Designing a minibinder for a phage tail assembly chaperone

The target was the phage tail assembly chaperone protein (E, or 41 or 14) from Thermoactinomycetaceae.

Target sequence: MANKQRGYVEVTLDRRRRLKFDLNALSELEGALGKPVTQLNDSTVGMQELRAMVWAGLLHEDPGLTLRDTGEIIELERIEAITEKVTEALLAAFPQGEGKNGKGGPTGTGRKPSASPSGRSA

Starting binder sequence: DEEEEEEEEEEEEEEEEEEEEGDGGGLSRSIKRMRRFFRRISKKFRRIMARMNDPEDKELARKFMKLAFLLARILLRMFRRIILRRRRRRRRSQ

Predicted starting complex, target first:
């Protein structure tokens, strides 16, 4: 079960698409916002920022998509679902604390029983 | 042993007055759904942050999740204003 991370979230736009954020996507998002995210607040955030978030989350699958194209595929009646999906995708972009989180884990690391001595791989 | 990702009883405060909102019911349900969703996401986010070790990763996560939470608040506020305006124009329905 080396299930890697499926770090994407499906969203319905013009068709079912997948949102995924990695460092490149977050960097592109910040560029599209035109200002550091830390300067945004209740009076400066609106639909353009939602569009930028959706756009950045689609770049991994559609690198030629523009912000305007993204605006054309967001349906206003689905705006709440789209906002929820993009938020889930952002949350999924950060490590889930698996293994190497926490300061060094429990300590000596060697306590990993998974390496069964006979299992030497095949 | 895994962390109990089982949601412990996500408090769903629902006893809303189910006044017959024939005119704005969809928006009111959307607001409740969004609040519940973001409450759940906030809880998960705090758990992830507690396990992250690298300060730069924590700041990155905090920064972008703040944007998502701001968007949610703006949308919730917009929906509430629409519902309140419709209720103030209610005189047309009585």
């Amino acid at each position: 079960m080396a299930n890697k991370q499926r770090g994407y979230v499906e969203v319905t736009l013009d068709r079912r698409r997948r949102l995924k954020f990695d460092l490149n996507a977050l960097s592109e998002l910040e560029g599209a916002l035109g200002k550091p995210v830390t300067q945004l607040n209740d009076s400066t955030v609106g639909m353009q920022e939602l569009r930028a978030m959706v756009w950045a989350g689609l770049l991994h699958e559609d690198p030629g998509l523009t912000l305007r194209d993204t605006g054309e595929i967001i349906e206003l009646e689905r705006i709440e679902a789209i906002t929820e999906k993009v938020t889930e995708a952002l949350l999924a972009a950060f490590p889930q604390g698996e293994g190497k989180n926490g300061k060094g884990g429990p300590t000596g690391t060697g306590r990993k029983p998974s390496a069964s001595p006979s299992g030497r791989s095949a | 042993d895994e962390e109990e990702e089982e949601e412990e009883e996500e408090e769903e405060e629902e006893e809303e007055e189910e006044e017959e909102e024939g005119d704005g019911g969809g928006l009111s349900r959307s607001i409740k759904r969004m609040r519940r969703f973001f409450r759940r996401i906030s809880k998960k986010f705090r758990r992830i942050m507690a396990r992250m070790n690298d300060p730069e990763d924590k700041e990155l996560a905090r920064k972008f999740m703040k944007l998502a939470f701001l968007l949610a608040r703006i949308l919730l506020r917009m929906f509430r204003r629409i519902i309140l305006r419709r209720r103030r124009r209610r005189r047309r329905s009585q």

All structures and binding outcomes here were computed, not measured.

The first step was D57E/K66R/M78V. In the starting binder, Lys66 grazed target Thr38, while Asp57 and Met78 had no lasting contacts. With these mutations, the predicted complex was much tighter, and the variant became the parent, the design on which further mutations were made. The binder shifted, and Arg66 hydrogen-bonded to the target backbone at Val37 and Leu40, rested against Thr38 and formed a salt bridge with Asp42. Glu57 and Val78 made only light contact. Arginine's ability to donate several hydrogen bonds may explain the gain, though it was not tested alone.

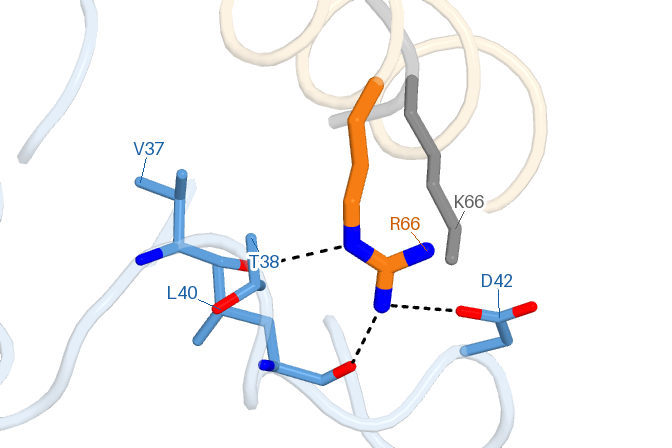
K66R beside target Val37, Thr38, Leu40 and Asp42, with the old side chain gray, the new one orange and target residues blue. These views use one predicted model apiece and draw its polar contacts as dashes; the text follows the consensus of the predictions, so the two can differ.

Next came S30K/A72I/I74Y. Binder Ser30 brushed target Glu80, Ile74 lay against target Val45, Gly46 and Leu50, and Ala72 had no stable partner. The modelled grip tightened, and this variant became the parent, keeping the earlier mutations. In a shifted pose, Lys30 paired with target Glu80 and hydrogen-bonded to the Glu77 backbone. Tyr74 covered target Val45, Gly46 and Met47, and Ile72 just reached target Thr83 and Thr87. A positive charge beside an acidic patch and a broad ring for packing could both have helped.

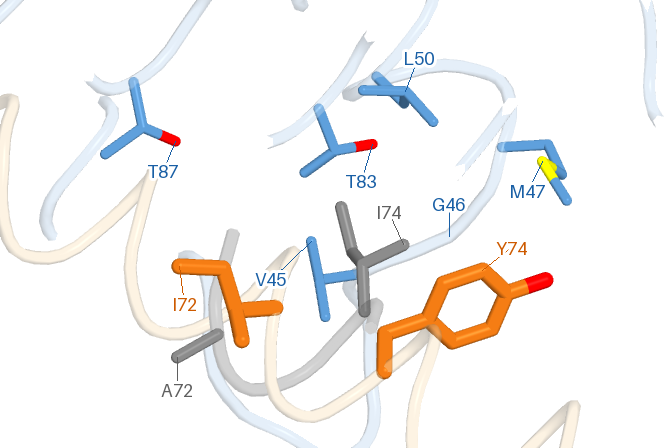
I74Y and A72I with target Val45, Gly46, Met47, Leu50, Thr83 and Thr87.

L60R/K63A/I83R changed binder Leu60, which touched target Phe94, Lys63, which paired with target Glu30, and the noncontacting Ile83. The predicted interaction was about the same, so the parent stayed. Arg60 met target Leu23, and Ala63 only skimmed target Val37 and Thr38, suggesting that the Glu30 salt bridge was dispensable.

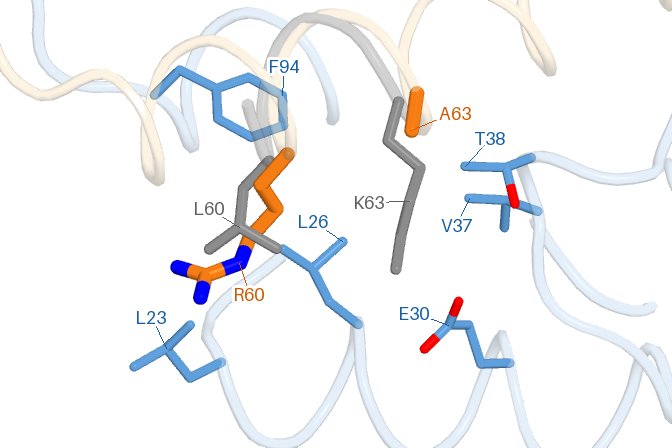
L60R and K63A with target Leu23, Glu30, Val37, Thr38 and Phe94.

In K44R/A61V/L75T, the original binder residues touched target Leu91, Phe94, and the Ile79 and Thr83 pair, respectively. The prediction was for weaker binding. Arg44 and Val61 kept their partners, and Thr75 hydrogen-bonded to target Thr83, but binder Phe45 and Ile48 left target Leu91. A small polar residue may have been a poor substitute for leucine.

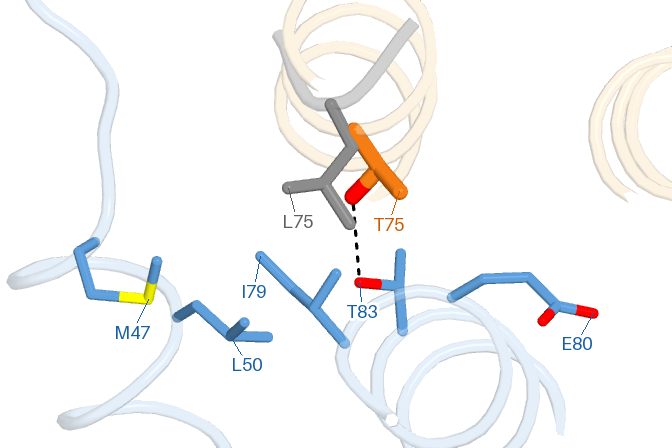
L75T among target Met47, Leu50, Ile79, Glu80 and Thr83.

E10A/A61V/L75T repeated two of those mutations alongside one at binder Glu10, which had no regular target contact. The computed complex was weaker. Thr75 made the same hydrogen bond, and binder Phe45 again lost target Leu91. The decline therefore did not require K44R.

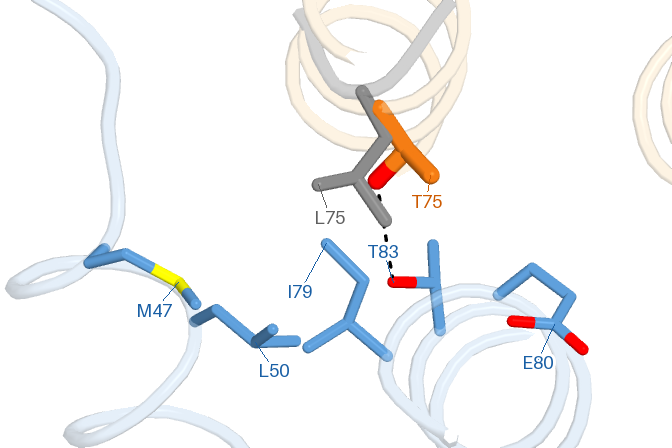
L75T with target Ile79, Glu80 and Thr83, alongside Met47 and Leu50.

E7A/K32R/A61V combined the mutation facing target Phe94 with changes at binder Glu7 and Lys32, both outside the interface. The predicted grip neither tightened nor loosened, and the parent was kept. Val61 still touched target Phe94. Its tolerance here pointed to L75T as the likely liability in the previous two steps.

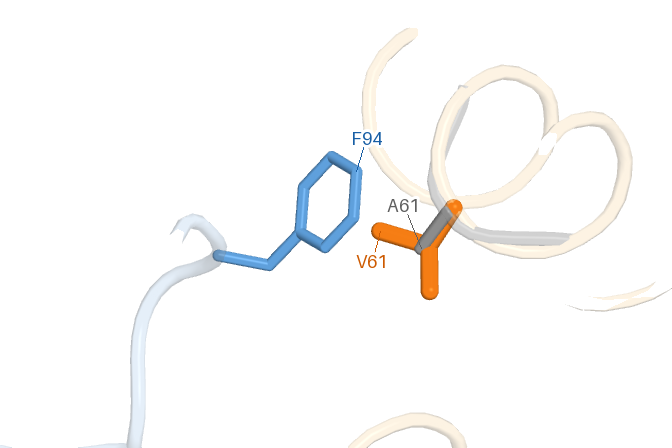
A61V beside target Phe94.

K44R/K63A/F69L altered binder Lys44, on target Leu91, Lys63, paired with target Glu30, and the noncontacting Phe69. In this variant, the modelled interaction was weakened. Arg44 kept its partner, Ala63 and Leu69 had none, and binder Met65 lost target Leu90. Since K63A had been tolerated before, the contacts offered no clear culprit.

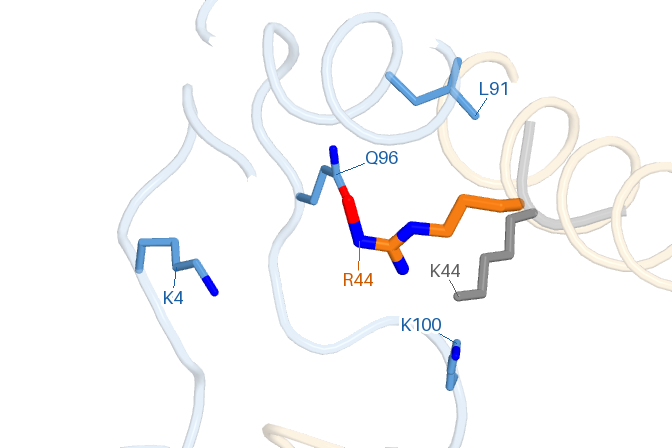
K44R with target Lys4, Leu91, Gln96 and Lys100.

The next step was F64M/R66E/A68M. Binder Phe64 nestled among target Leu26, Leu29, Glu30, Val37 and Leu90, Arg66 bonded to the target backbone, and Ala68 faced target Thr87. On this prediction, the mutations would make binding weaker. Met64 retained only target Leu26 and Leu90, Glu66 lost the hydrogen bonds, and Met68 spread to target Met53 and Val86. That added reach apparently could not offset losing the ring and arginine's hydrogen bond donors.

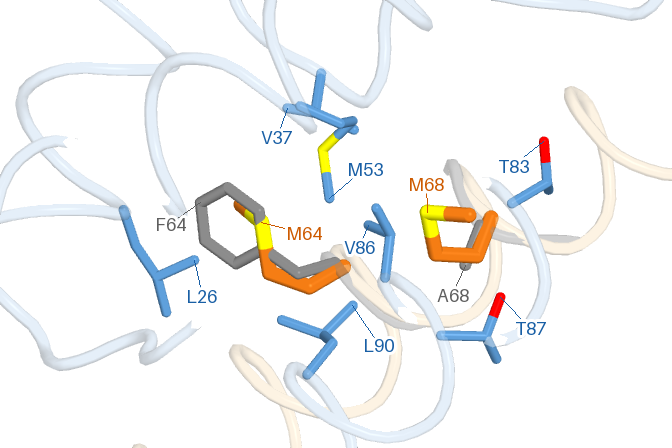
F64M and A68M with target Leu26, Val37, Met53, Val86, Thr87 and Leu90.

N53T/L60M/R77N replaced binder Asn53, a loop residue off the interface, Leu60, on target Phe94, and Arg77, which held target Asp42 by both side chain and backbone. The predicted complex was about as tight as before, and the parent remained. Met60 turned to target Leu23 and Asn77 lost contact. Binder Arg73 also paired with target Asp42, perhaps making Arg77 redundant.

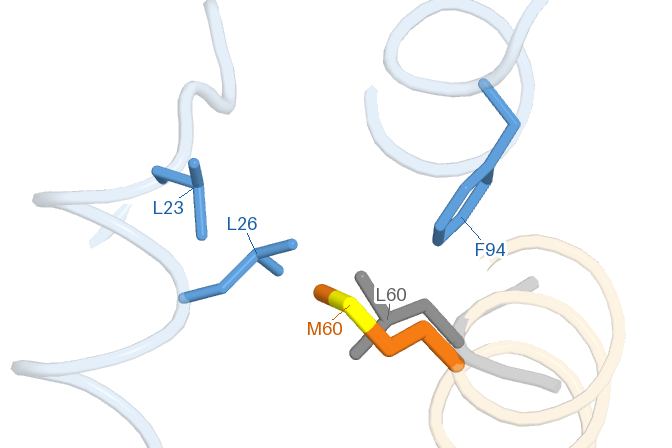
L60M with target Leu23, Leu26 and Phe94.

In F38A/I41T/N53S, only binder Ile41 had steady partners, target Thr87, Glu88 and Leu91. The computed grip was essentially unchanged, and the mutations were not kept. Thr41 made only glancing contact with target Thr87 and Leu91, so bulk at binder positions 38 and 41 seemed unnecessary.

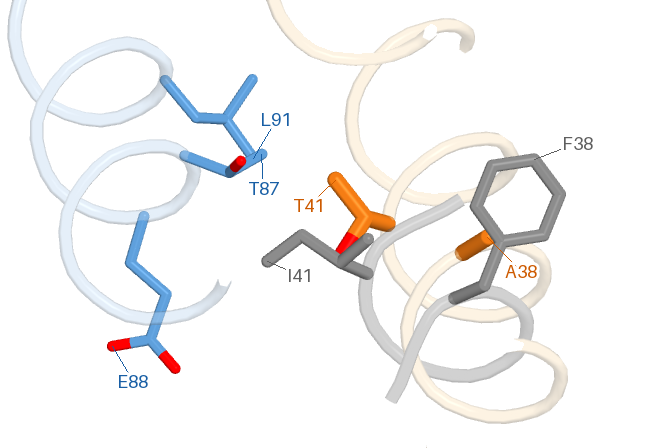
I41T and F38A with target Thr87, Glu88 and Leu91.

I48Y/K63Q/A68N changed binder Ile48, against target Leu91 and Gln96, Lys63, paired with target Glu30, and Ala68, on target Thr87. The predicted interaction was weakened. Tyr48 and Asn68 gained hydrogen bonds to target Gln96 and Thr87, respectively, while Gln63 touched only target Thr38. Moving asparagine's amide out of water and against target Leu90 may have cost more than the new bonds returned.

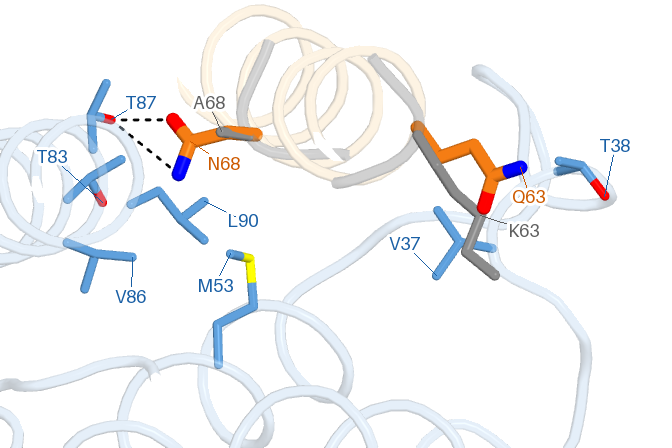
A68N and K63Q with target Val37, Thr38, Thr87 and Leu90.

R33Q/M34R/M65G replaced binder Arg33, salt-bridged to target Glu84, Met34, on target Glu80, and Met65, on target Leu90 and Leu91. Binding was predicted to be far weaker. Arg34 paired with both glutamates, but the pose moved, Gln33 lost contact and Gly65 scarcely reached target Leu91. Glycine removes hydrophobic packing and tends to destabilize helices, which made it a plausible contributor.

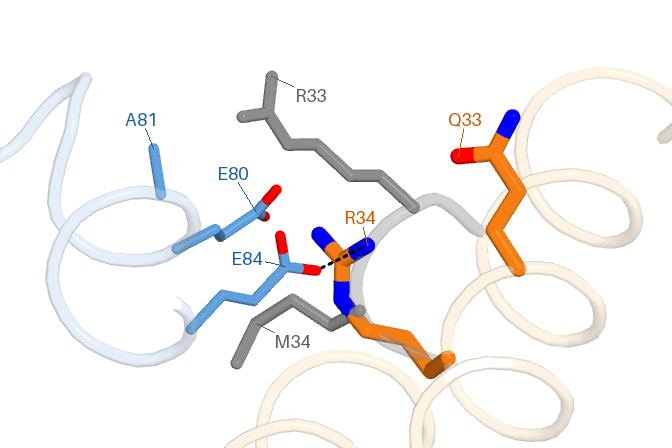
M34R and R33Q with target Glu80, Ala81 and Glu84.

R33Q/R73F/F79W altered the binder arginines paired with target Glu84 and Asp42, plus binder Phe79, which lay on target Ile79 and Glu80. With these mutations, the modelled complex was weaker. Neither Gln33 nor Phe73 held a partner, and Trp79 kept only target Glu80. Removing positive charge opposite acidic residues was a likely part of the cost.

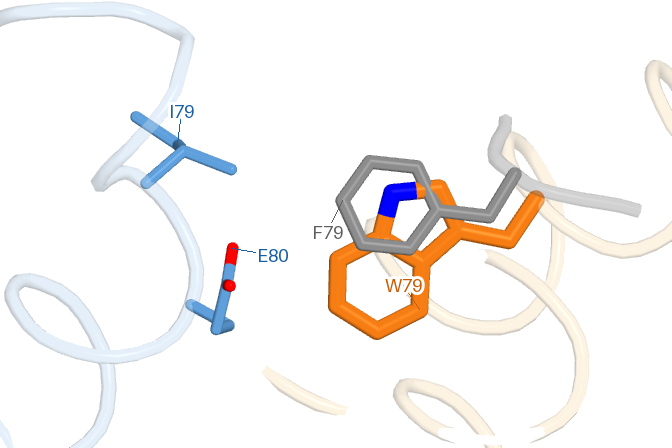
F79W beside target Ile79 and Glu80.

Then came F37H/M52F/L75F. Binder Phe37 covered target Glu84, Thr87 and Glu88, Met52 grazed target Pro95, and Leu75 sat on target Ile79 and Thr83. The predicted grip loosened sharply. His37 hydrogen-bonded to target Thr87, Phe52 met target Phe94 and Pro95, and Phe75 extended to target Met47 and Leu50. However, binder Phe45 and Ile48 lost target Leu91, so the larger rings may have disturbed the wider fit.

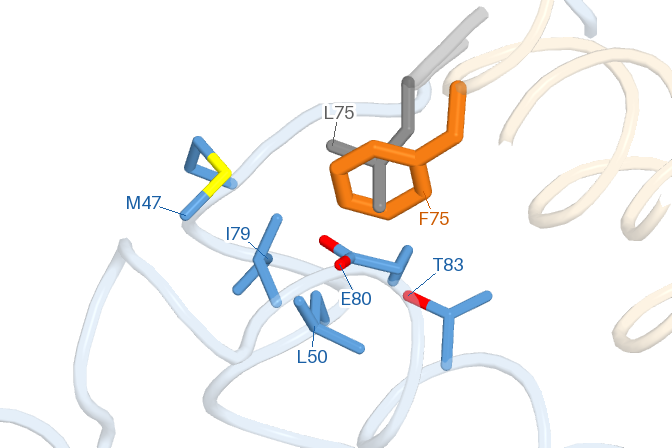
L75F among target Met47, Leu50, Ile79, Glu80 and Thr83.

I48A/A61S/L75M changed binder Ile48, on target Leu91 and Gln96, Ala61, on target Phe94, and Leu75, on target Ile79 and Thr83. The computed interaction was weakened. Ala48 and Ser61 both touched target Phe94, while Met75 kept only target Ile79. Poorer packing at binder position 48 or 75 could have been responsible.

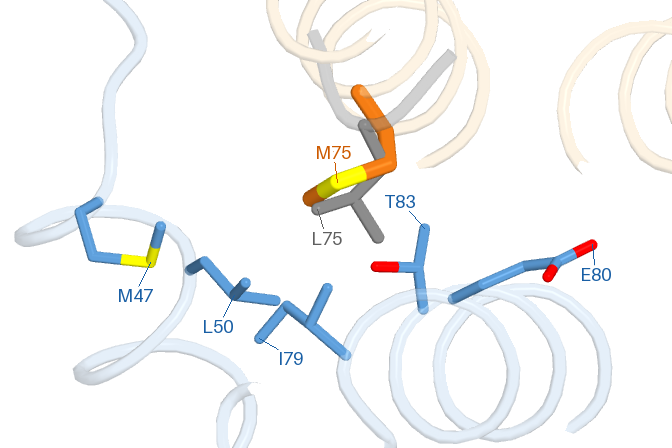
L75M among target Met47, Leu50, Ile79, Glu80 and Thr83.

R33E/K44Q/L60N replaced binder residues touching target Glu84, Leu91 and Phe94, respectively. On this prediction, binding would be far weaker. The variant could not be placed reliably on the target, so its contacts were unknown. Charge repulsion at target Glu84 and the loss of a hydrophobic leucine were only possible explanations.

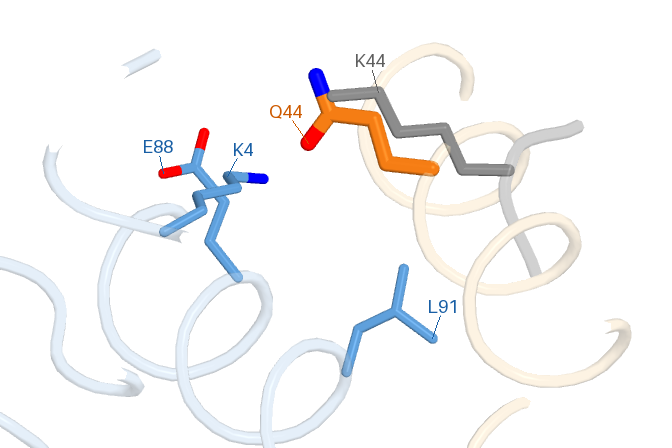
K44Q, with the variant overlaid on the parent's pose, near target Lys4, Glu88 and Leu91.

K44L/L75D/F79Y changed binder Lys44, on target Leu91, and binder Leu75 and Phe79, which shared target Ile79. The predicted complex was weaker, and the binder shifted. Leu44 kept its partner, Tyr79 lost contact, and Asp75 lay against target Glu80 and Thr83. An acid beside a glutamate probably suited this site poorly.

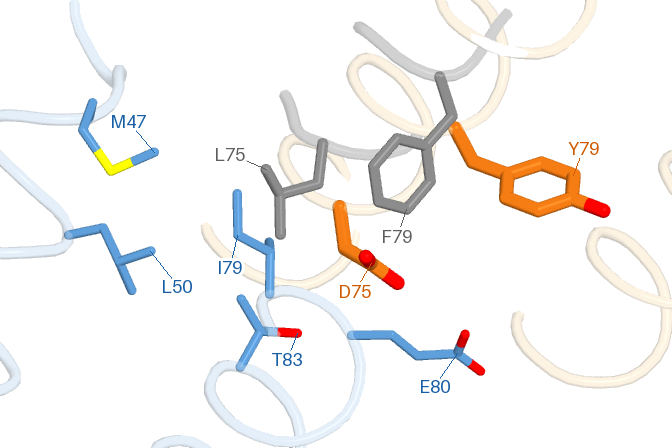
L75D and F79Y with target Met47, Leu50, Ile79, Glu80 and Thr83.

F37L/Y74F/I83R altered binder Phe37, on target Glu84, Thr87 and Glu88, Tyr74, on target Val45, Gly46 and Met47, and the noncontacting Ile83. The modelled grip held about level, and the parent stayed. Leu37 retained only target Glu84, while binder Arg40 gained a salt bridge to target Glu88. Phe74 kept the tyrosine's partners, suggesting that the hydroxyl mattered little.

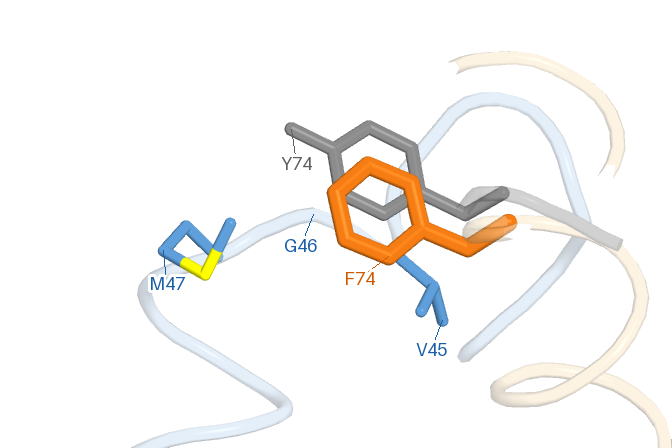
Y74F with target Val45, Gly46 and Met47.

R33E/K63Y/F64Y replaced the binder's salt bridge partners for target Glu84 and Glu30, along with its ring among target Leu26, Leu29, Val37 and Leu90. The predicted interaction was weakened. Tyr63 hydrogen-bonded to target Glu30 and the Val37 backbone, and Tyr64 to the target Leu26 backbone, but Glu33 hardly met target Glu84. The charge reversal or the reduced packing of Tyr64 may have outweighed those bonds.

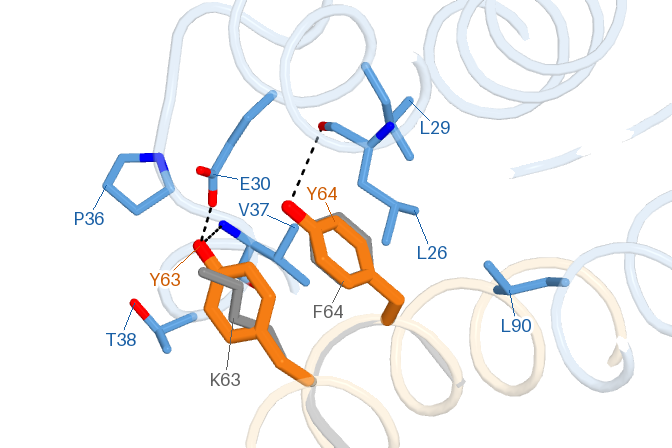
F64Y and K63Y with target Leu26, Leu29, Glu30, Val37, Thr38 and Leu90.

The best design overall came from the second step and carried S30K/D57E/K66R/A72I/I74Y/M78V. It was predicted to bind far better than the starting design, with a confidently modelled interface.

Final binder sequence: DEEEEEEEEEEEEEEEEEEEEGDGGGLSRKIKRMRRFFRRISKKFRRIMARMNDPEEKELARKFMRLAFLLIRYLLRVFRRIILRRRRRRRRSQ

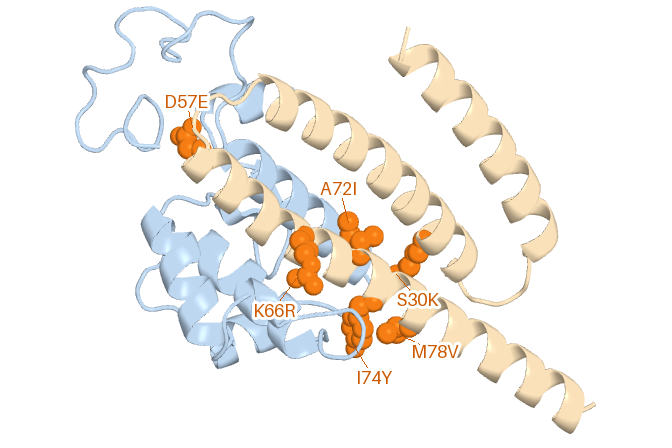
The final complex, with the target pale blue, the binder pale orange and side chains that differ from the start as orange spheres.

For this target, the predictions favored a hydrophobic face on the binder's second and third helices. Binder Phe64 sat among target Leu26, Leu29 and Leu90, while Phe45, Ile48 and Met65 gathered around target Leu91. Binder Leu67, Leu70, Leu71 and an aromatic ring at 74 covered target residues between Leu40 and Met53, and binder Leu75 and Phe79 met target Ile79. The case for leucine at 75 was the clearest, since every variant that replaced it fared worse.

Around that face, the predictions favored positive side chains: binder Lys30 and Arg33 opposite target Glu80 and Glu84, Arg66 at the target's Val37 and Leu40 backbone, and Arg73 opposite target Asp42. The salt bridges from binder Lys63 and Arg77 each appeared expendable.

Although mutations always came in groups, the predictions argued against acids at binder positions 33, 66 and 75, glycine at 65, larger residues at 68, and replacing Lys44, Ile48 or Phe64. Several variants gained hydrogen bonds or salt bridges and still lost predicted affinity, so a new polar contact was no assurance of a better overall fit.